Design review: a minibinder against a DUF3081 domain-containing protein

The target is a DUF3081 domain-containing protein from Colwelliaceae; the binder is a 93-residue minibinder. Structures and outcomes alike are computed: each step reports a predicted shift in binding, and nothing has been measured.

Target sequence: MQNSFDLKTCLMAYNKIIDYGEKDGEVYRLNGFSAWSDFDGYHCFIQYRTVLLTLMFHGKYALDYELKDDLTQFEKHLVKFVSH

Starting design: QDYPRKIYINTLFDKNDNLAYQVPLAIDKKTGIVKFEVAIFDGGETVIKGEVYAKNPKNPTDDEVLELLREALAKVGVTNVEEYEVILTKLRQ

The two are predicted to dock like this:
Amino acid sequence: MQNSFDLKTCLMAYNKIIDYGEKDGEVYRLNGFSAWSDFDGYHCFIQYRTVLLTLMFHGKYALDYELKDDLTQFEKHLVKFVSH
Amino acid sequence: QDYPRKIYINTLFDKNDNLAYQVPLAIDKKTGIVKFEVAIFDGGETVIKGEVYAKNPKNPTDDEVLELLREALAKVGVTNVEEYEVILTKLRQ
Repeated sequence: MQNSFDLKTCLMAYNKIIDYGEKDGEVYRLNGFSAWSDFDGYHCFIQYRTVLLTLMFHGKYALDYELKDDLTQFEKHLVKFVSH
Repeated sequence: QDYPRKIYINTLFDKNDNLAYQVPLAIDKKTGIVKFEVAIFDGGETVIKGEVYAKNPKNPTDDEVLELLREALAKVGVTNVEEYEVILTKLRQ
């Protein structure tokens, strides 16, 4: 966990939000998470507070965050969300 | 919203949770043509593209999508799909 996000955990989180979340337009929401996808880019998005995780094809990802503490909290909430 | 294609990405992990393959499937709802890509994670950056056909393109079941995955992987020489954990991800539907 120290050096990278676990892709499997991220995909499981995305799927849980899509499967069980409430749809609001094109965005699904569950337990403070929001998730959506683009049309043709094969991108999946997960947002929690001010942190945005983008899952891209070829097992790549991008993170957009303001503070490192926000990212640390995002990681903790994501792992707990998938486990329960 | 009525999108012209259903997009799925299948991500395959080996027994040690290493990423082995990632396979986007784009199903044309009208024609049933499925464009696929197989990204192979063997230390290189290999992507192989192809097409298969979906019999139920508008509302495939998860099992039907898994069968499309098997057909796509077979075209690139991968026939042991059962040895992998498959995570099916649904994008625009």

The starting design lays two of its strands, the first and the fifth, over the target's helical face and the loop around target Tyr42. On strand 1, binder Ile7 and Ile9 rest against target Tyr42, while Thr11 and Phe13 reach target Leu11 and its neighbors. On strand 5, binder Leu88, Lys90 and Arg92 make hydrogen bonds from their backbones to target Asn15, Tyr14 and Ser37. Strands 2 and 3 gather around target Phe57 and His58. Charge pairs frame the site: binder Arg5 with target Asp40, Arg92 with Glu26, and Asp17 and Glu85 with Lys8. Each step below alters the current lead, which at the outset is this design.

1. F13D + Q22N + R92K. If these three changes are made together, the binder is predicted to bind the target far worse. Phe13, on strand 1, covers target Leu7, Lys8 and Leu11. Gln22, on strand 2, touches Phe57 and its side chain hydrogen-bonds to the backbone of His58 and Gly59. Arg92, near the end of strand 5, pairs with Glu26. The modelled complex with the new residues is too uncertain to assign contacts. Placing a charged Asp where Phe met leucines is a probable cost, but the three changes cannot be separated. The starting design remains the current lead.

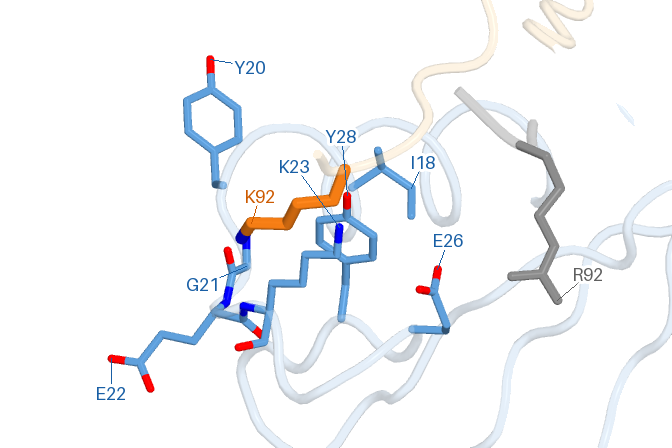
R92K, with the variant laid onto the earlier design's pose, near target Glu26 and Tyr28; the old side chain is gray, the new one orange and the target's residues blue. Each close-up shows one of several predicted models, with close polar atoms joined by dashes; only those that persist from model to model count as bonds in the text.

2. I9W + K35S + A39V. In this binder, the set is predicted to boost binding plainly. Ile9, mid-strand 1, touches only target Tyr42. Trp9 reaches Leu11, Tyr42, His43, Cys44, Leu55, Met56 and Phe57, and its side chain hydrogen-bonds to the backbone of Gly41. On strand 3, Val39 keeps Ala39's contact with Phe57 and adds His58; residue 35 has no lasting target contact either way. The larger nonpolar surface at 9 and 39 probably helps, though the shares are unknown. All three changes carry forward into the new current lead.

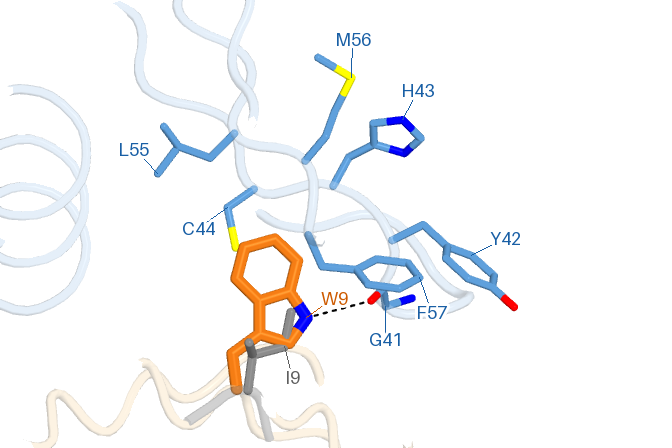
I9W beside target Gly41, Tyr42, His43, Cys44, Leu55, Met56 and Phe57.

3. K90H + L91G. Within the binder, this pair of changes is predicted to decrease affinity for the target greatly. Both sit on strand 5. Lys90 only grazes target Tyr14, Asn15 and Ile18, and His90 does much the same with the first two. Leu91 nestles against Ser37, Gly41 and Cys44; Gly91 keeps just a faint touch on Ser37. The loss of a nonpolar side chain at 91 is the likelier cause, though His90 is not cleared. The current lead is unchanged.

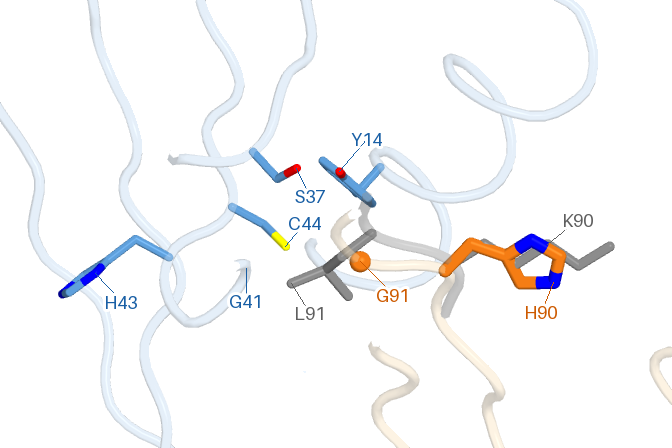
L91G and K90H near target Tyr14, Ser37, Gly41, His43 and Cys44.

4. L19P + G44E. Bearing these substitutions, the binder is predicted to bind the target more strongly, by a plain margin. Residue 19, in a loop, rests on target Leu7 as either Leu or Pro. Residue 44, in another loop, has no lasting target contact before or after. Elsewhere, binder Arg5 regains its salt bridge with Asp40, while Gln22 gives up its hydrogen bond to the backbone of His58. These mixed shifts do not explain the gain. Both changes join the current lead.

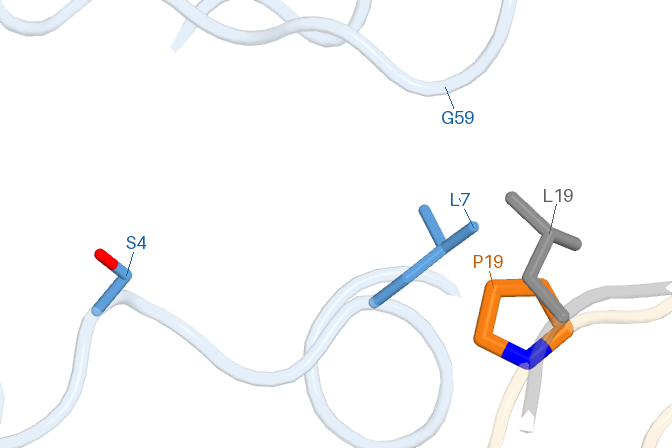
L19P near target Ser4, Leu7 and Gly59.

5. W9Y + L91Q + R92M. What this trio produces, where the target is concerned, is much weaker predicted binding. Tyr9 keeps contact with target Gly41, Tyr42 and Phe57 but loses Leu11, His43, Cys44, Leu55 and Met56, along with Trp9's hydrogen bond. Gln91 leaves Ser37, Gly41 and Cys44 for a glancing touch on Ile18. Met92 finds Glu26, Tyr28, Trp36 and Ser37, yet cannot offer Arg's positive charge. Putting polar Gln in a nonpolar spot may contribute; the three effects remain tangled. None of the changes is kept.

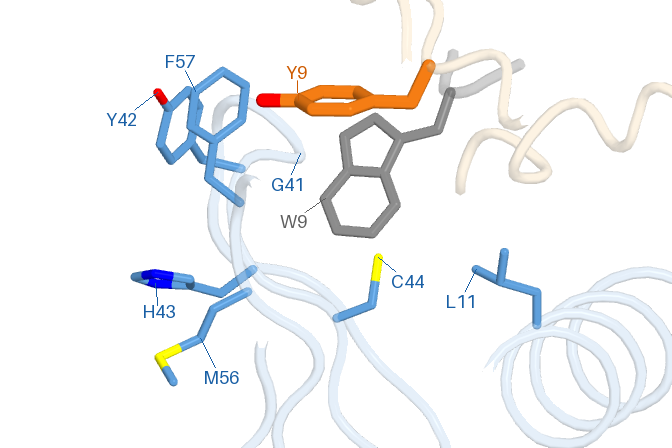
W9Y near target Leu11, Gly41, Tyr42, His43, Cys44, Met56 and Phe57.

6. W9F + F41A + R92K. For this variant, the predicted binding affinity declines steeply. Phe9 retains only target Tyr42 and Phe57 from Trp9's wider set. Phe41, on strand 3, covers His58 and Gly59, whereas Ala41 just brushes His58. Lys92 stays on Phe39 and forms a salt bridge with Glu26, but binder Arg5 loses its own with Asp40. Less nonpolar surface at 9 and 41 is a reasonable explanation, without showing which matters more. The current lead stands.

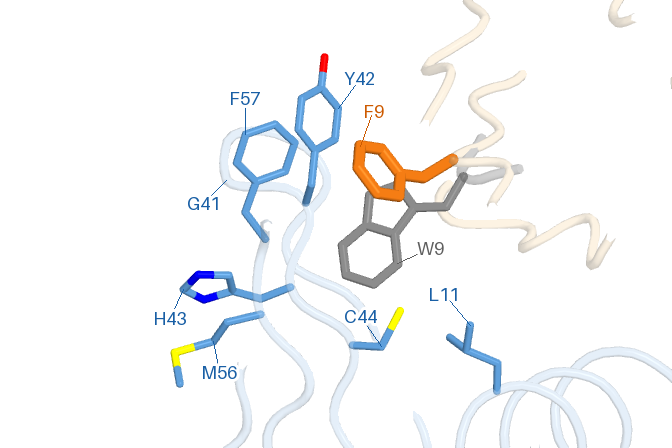
W9F near target Leu11, Gly41, Tyr42, His43, Cys44, Met56 and Phe57.

7. F41E + E85M + R92K. If these changes are made, the binder is predicted to bind the target far worse. Glu41 makes only slight contact with target His58, where Phe41 covered His58 and Gly59. On strand 5, Met85 still lies against Lys8 but gives up Glu85's salt bridge. Lys92 again pairs with Glu26 and touches Phe39. Swapping an aromatic for a charged side chain at 41 is a likely contributor, though not an isolated one. The current lead continues unaltered.

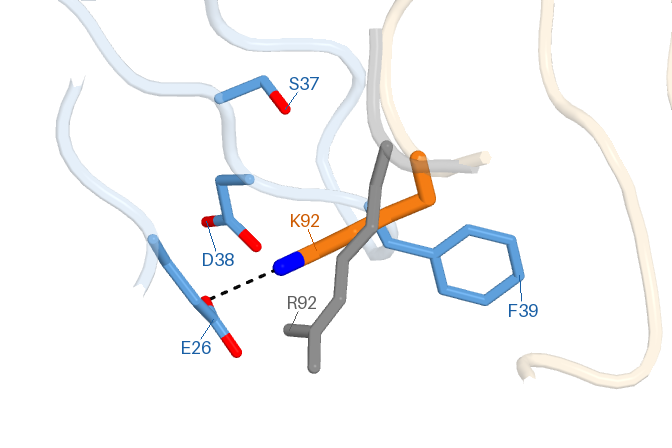
R92K near target Glu26, Ser37, Asp38 and Phe39.

8. P19L + P24R. In this binder, the pair is predicted to boost binding plainly. Leu19 returns to the loop and sits on target Leu7, just as Pro19 did. Pro24, on strand 2, touches only Phe57; Arg24 keeps that contact, adds Tyr42, and its side chain hydrogen-bonds to the backbone of Asp40 and Gly41. The new polar contacts at 24 plausibly help, but the changes were made together. Both enter the current lead.

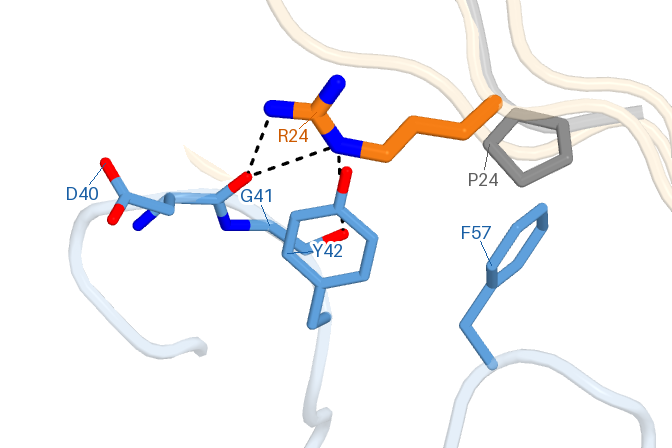
P24R near target Asp40, Gly41, Tyr42 and Phe57.

9. D17E + Q22L + E85F. Within the binder, these changes are predicted to leave affinity for the target about the same. Glu17, in its loop, preserves Asp17's salt bridge with target Lys8. Leu22 loses Gln22's hydrogen bonds to the backbone of His58 and Gly59 but lies against Phe57 and His58. Phe85 exchanges a salt bridge with Lys8 for simple contact. Nonpolar contact may offset the lost polar ones. With no predicted gain, the current lead is retained.

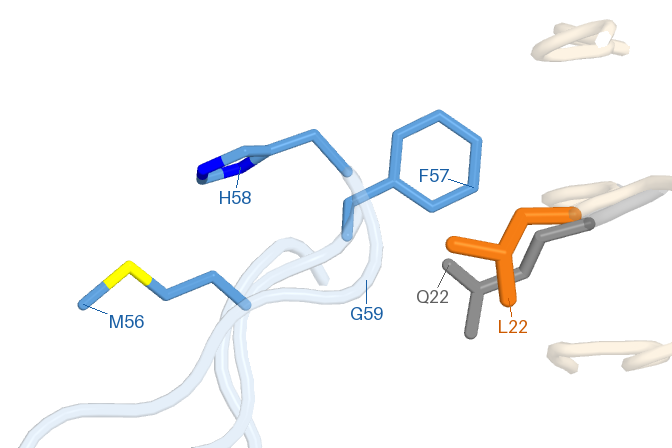
Q22L near target Met56, Phe57, His58 and Gly59.

10. V23I + R92K. Bearing these substitutions, the binder is predicted to bind the target with nearly unchanged strength. Residue 23, on strand 2, only skims target Phe57 as Val or Ile. Lys92 keeps the salt bridge with Glu26 and the contact with Phe39, and its side chain now hydrogen-bonds to the backbone of Ser37, where Arg92 used its own backbone. Retaining the positive charge probably makes the swap tolerable. The current lead does not move.

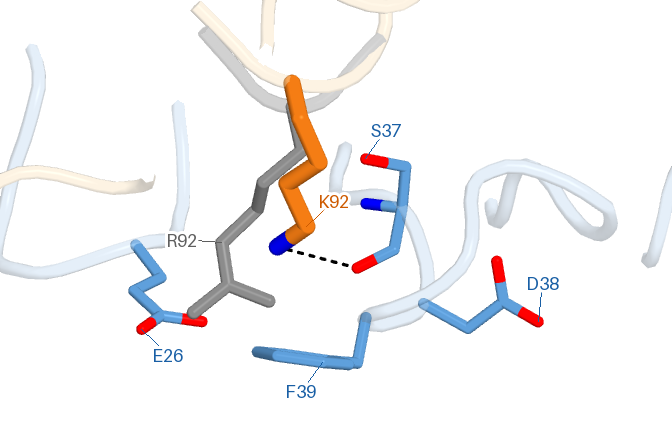
R92K near target Glu26, Ser37, Asp38 and Phe39.

11. I7V + L91V. What this pair produces, where the target is concerned, is roughly unaltered predicted binding. Val7, on strand 1, stays on target Gly41 but drops Asp40. Val91 holds Gly41 and Cys44, and its backbone hydrogen-bonds to Ser37. Binder Arg5 loses its salt bridge with Asp40, apparently without much net penalty. Both replacements remain nonpolar, which likely explains the tolerance. Neither is carried forward.

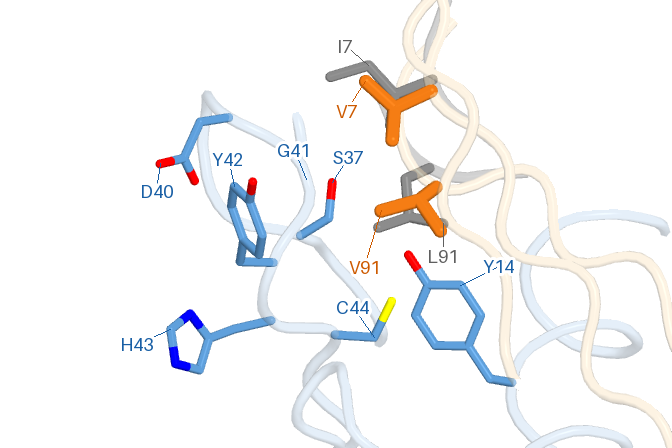
L91V and I7V near target Tyr14, Ser37, Asp40, Gly41, Tyr42, His43 and Cys44.

12. E45Y + E85D. For this variant, the predicted binding affinity holds about steady. Glu45, on strand 4, hydrogen-bonds to target His58 and pairs with Lys60; Tyr45 merely grazes both. Asp85 preserves the salt bridge with Lys8. New contacts from binder Glu37 to Tyr42 and Phe41 to Gly59 may compensate for what is lost at 45. The current lead stays in place.

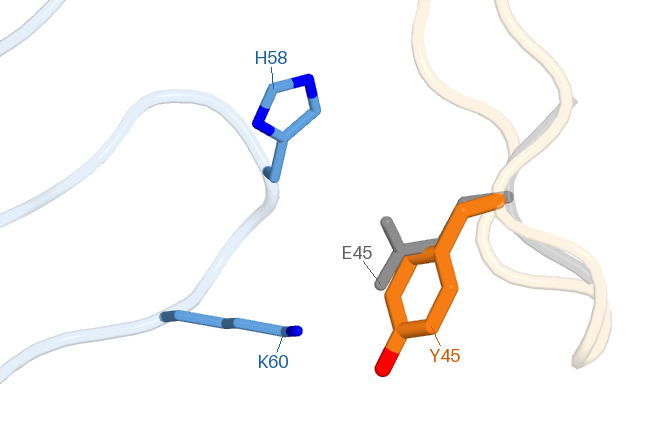
E45Y near target His58 and Lys60.

13. E37R + I87V. If this pair of changes is made, the binder is predicted to bind the target about equally well. Arg37, on strand 3, keeps Glu37's hydrogen bond to target Tyr42 and its contact with Phe57, and also lies against Tyr42. Val87, on strand 5, rests on Lys8 as Ile87 did. Because the partners at 37 are uncharged, the reversal of charge there probably matters little. The current lead is kept.

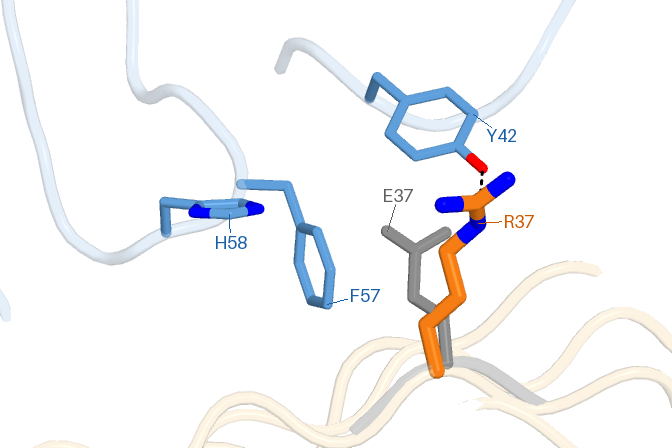
E37R near target Tyr42, Phe57 and His58.

14. E45K + L91Y + R92Q. In this binder, the trio is predicted to reduce binding plainly. Lys45 replaces a salt bridge to target Lys60 with a like charge nearby, though its side chain hydrogen-bonds to the backbone of His58. Tyr91 gains many contacts and hydrogen bonds around Ser37, Asp38, Gly41, Tyr42 and His43. Gln92 gives up the salt bridge with Glu26. Repulsion at Lys60 is a plausible cost; evidently the extra contacts at 91 are not enough. The current lead survives.

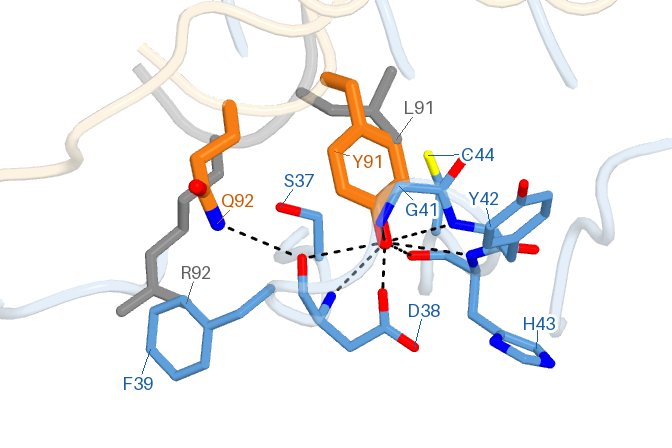
L91Y and R92Q near target Ser37, Asp38, Phe39, Gly41, Tyr42, His43 and Cys44.

15. R5E + L91A. Within the binder, these changes are predicted to decrease affinity for the target plainly. Arg5, on strand 1, pairs with target Asp40, and its side chain hydrogen-bonds to the backbone of Phe39; Glu5 has no lasting contact. Ala91 gives up Gly41 and Cys44, keeping a backbone hydrogen bond to Ser37. A negative charge near Asp40 is probably unfavorable, but the smaller residue at 91 may share the blame. Both are set aside.

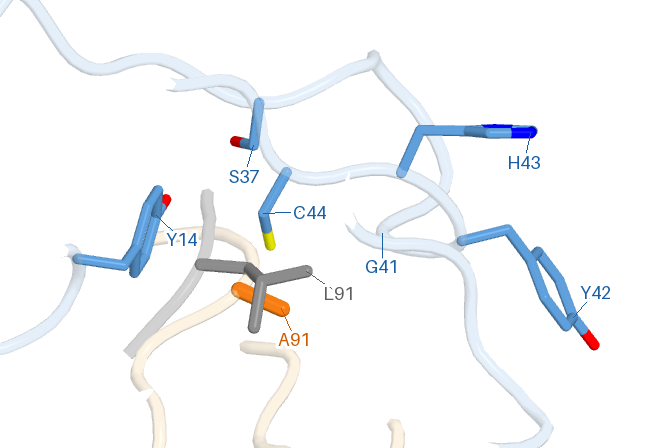
L91A near target Tyr14, Ser37, Gly41, Tyr42, His43 and Cys44.

16. W9F + V47Q. Bearing these substitutions, the binder is predicted to bind the target with about the same strength. Phe9 keeps target Tyr42, Cys44 and Phe57 but loses Trp9's other contacts and its hydrogen bond to the backbone of Gly41. Gln47, on strand 4, settles against His58 and hydrogen-bonds to it, where Val47 made only slight contact. That polar gain may offset the smaller aromatic at 9. The current lead remains as it was.

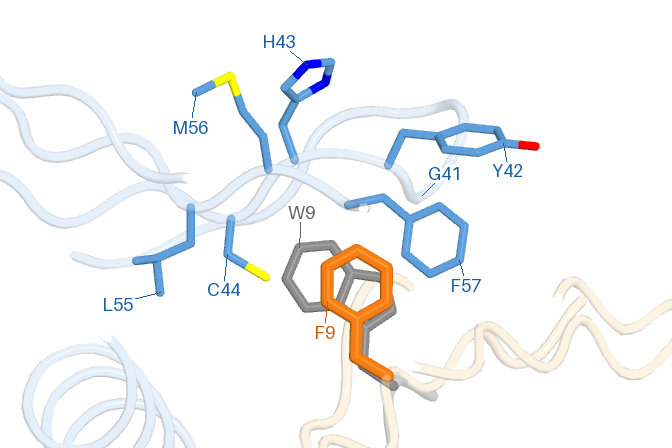
W9F near target Gly41, Tyr42, His43, Cys44, Leu55, Met56 and Phe57.

17. D17G + E45I + L91A. What this trio produces, where the target is concerned, is plainly weaker predicted binding. Gly17 loses the salt bridge with target Lys8, and Ile45 loses both the hydrogen bond to His58 and the salt bridge with Lys60. Ala91 again leaves Gly41 and Cys44, holding Ser37 through its backbone. Removing two charge pairs likely hurts, although Ala91 could be just as important. The current lead is not replaced.

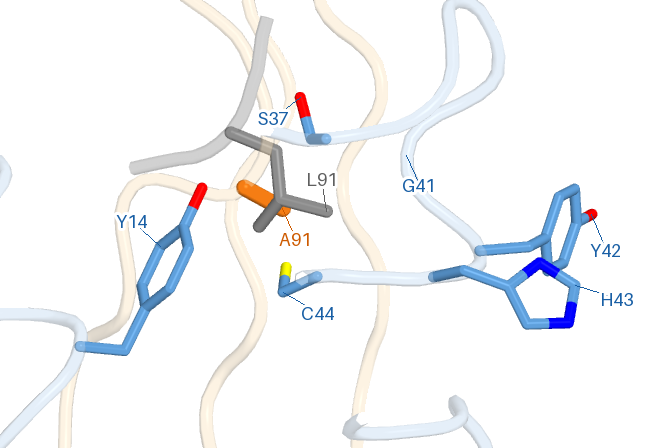
L91A near target Tyr14, Ser37, Gly41, Tyr42, His43 and Cys44.

18. R5Y + R24Y + V39A. For this variant, the predicted binding affinity declines sharply. The change removes Arg5's salt bridge with target Asp40, Arg24's hydrogen bonds to the backbone of Asp40 and Gly41, and some of the nonpolar surface that Val39 offers Phe57 and His58. The modelled complex is too uncertain to place the new side chains. Losing two positive charges beside Asp40 may matter, but nothing here isolates it. The changes are dropped.

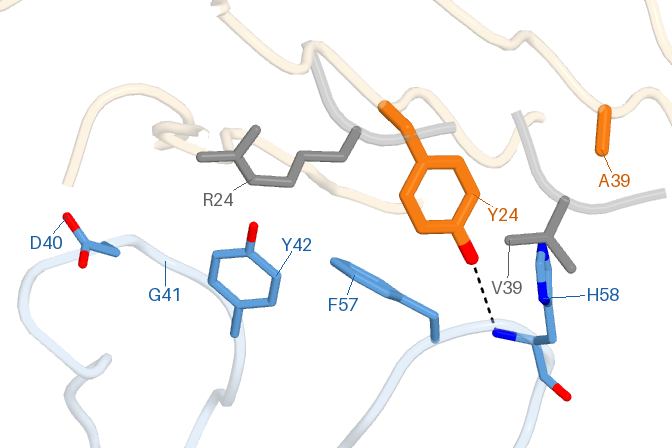
R24Y and V39A near target Asp40, Gly41, Tyr42, Phe57 and His58.

The overall best is therefore the design reached at step 8. It differs from the start by I9W + P24R + K35S + A39V + G44E, with Leu restored at 19, and its predicted binding is far stronger than the starting design's.

Final design: QDYPRKIYWNTLFDKNDNLAYQVRLAIDKKTGIVSFEVVIFDGEETVIKGEVYAKNPKNPTDDEVLELLREALAKVGVTNVEEYEVILTKLRQ

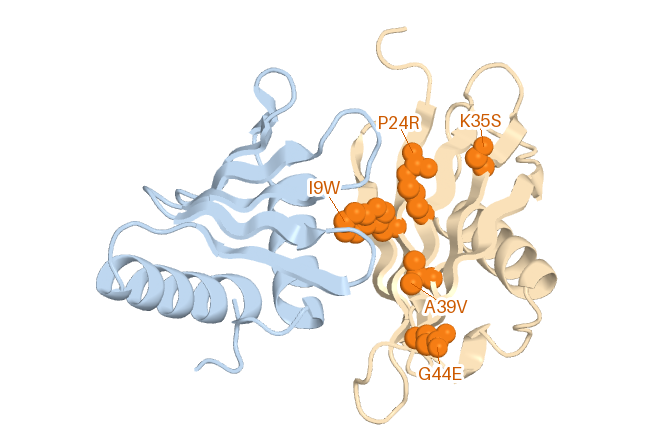
The whole final complex, target pale blue and binder pale orange, with the side chains that differ from the start as orange spheres.

What this target wants, as far as the predictions go, is a nonpolar center with matched charges around it. At binder position 9 they favor a large aromatic: Trp arrives with a gain, and Phe holds steady beside V47Q. Position 91 favors a mid-sized aliphatic, Leu or Val; Gly, Ala, Gln and Tyr all appear in weaker combinations. Phe41 looks worth keeping over target His58, since both Ala and Glu there accompany steep losses. Val39 also suits the Phe57 and His58 surface.

Around that center, the predictions favor Arg at 5 and 24 near target Asp40, and Arg or Lys at 92 near Glu26. An acid at 17 suits Lys8; position 85 is more forgiving, accepting Asp or Phe in combinations that hold steady. Position 45 does well with Glu and tolerates Tyr, while Lys and Ile there come with losses. Positions 19, 22 and 37 each accept more than one side chain.

The things to avoid are small or polar replacements at 91, loss of the aromatic at 41, an acid at 5 and a positive charge at 45 facing Lys60. Every step combined changes, so these are leanings to test one at a time, not settled rules.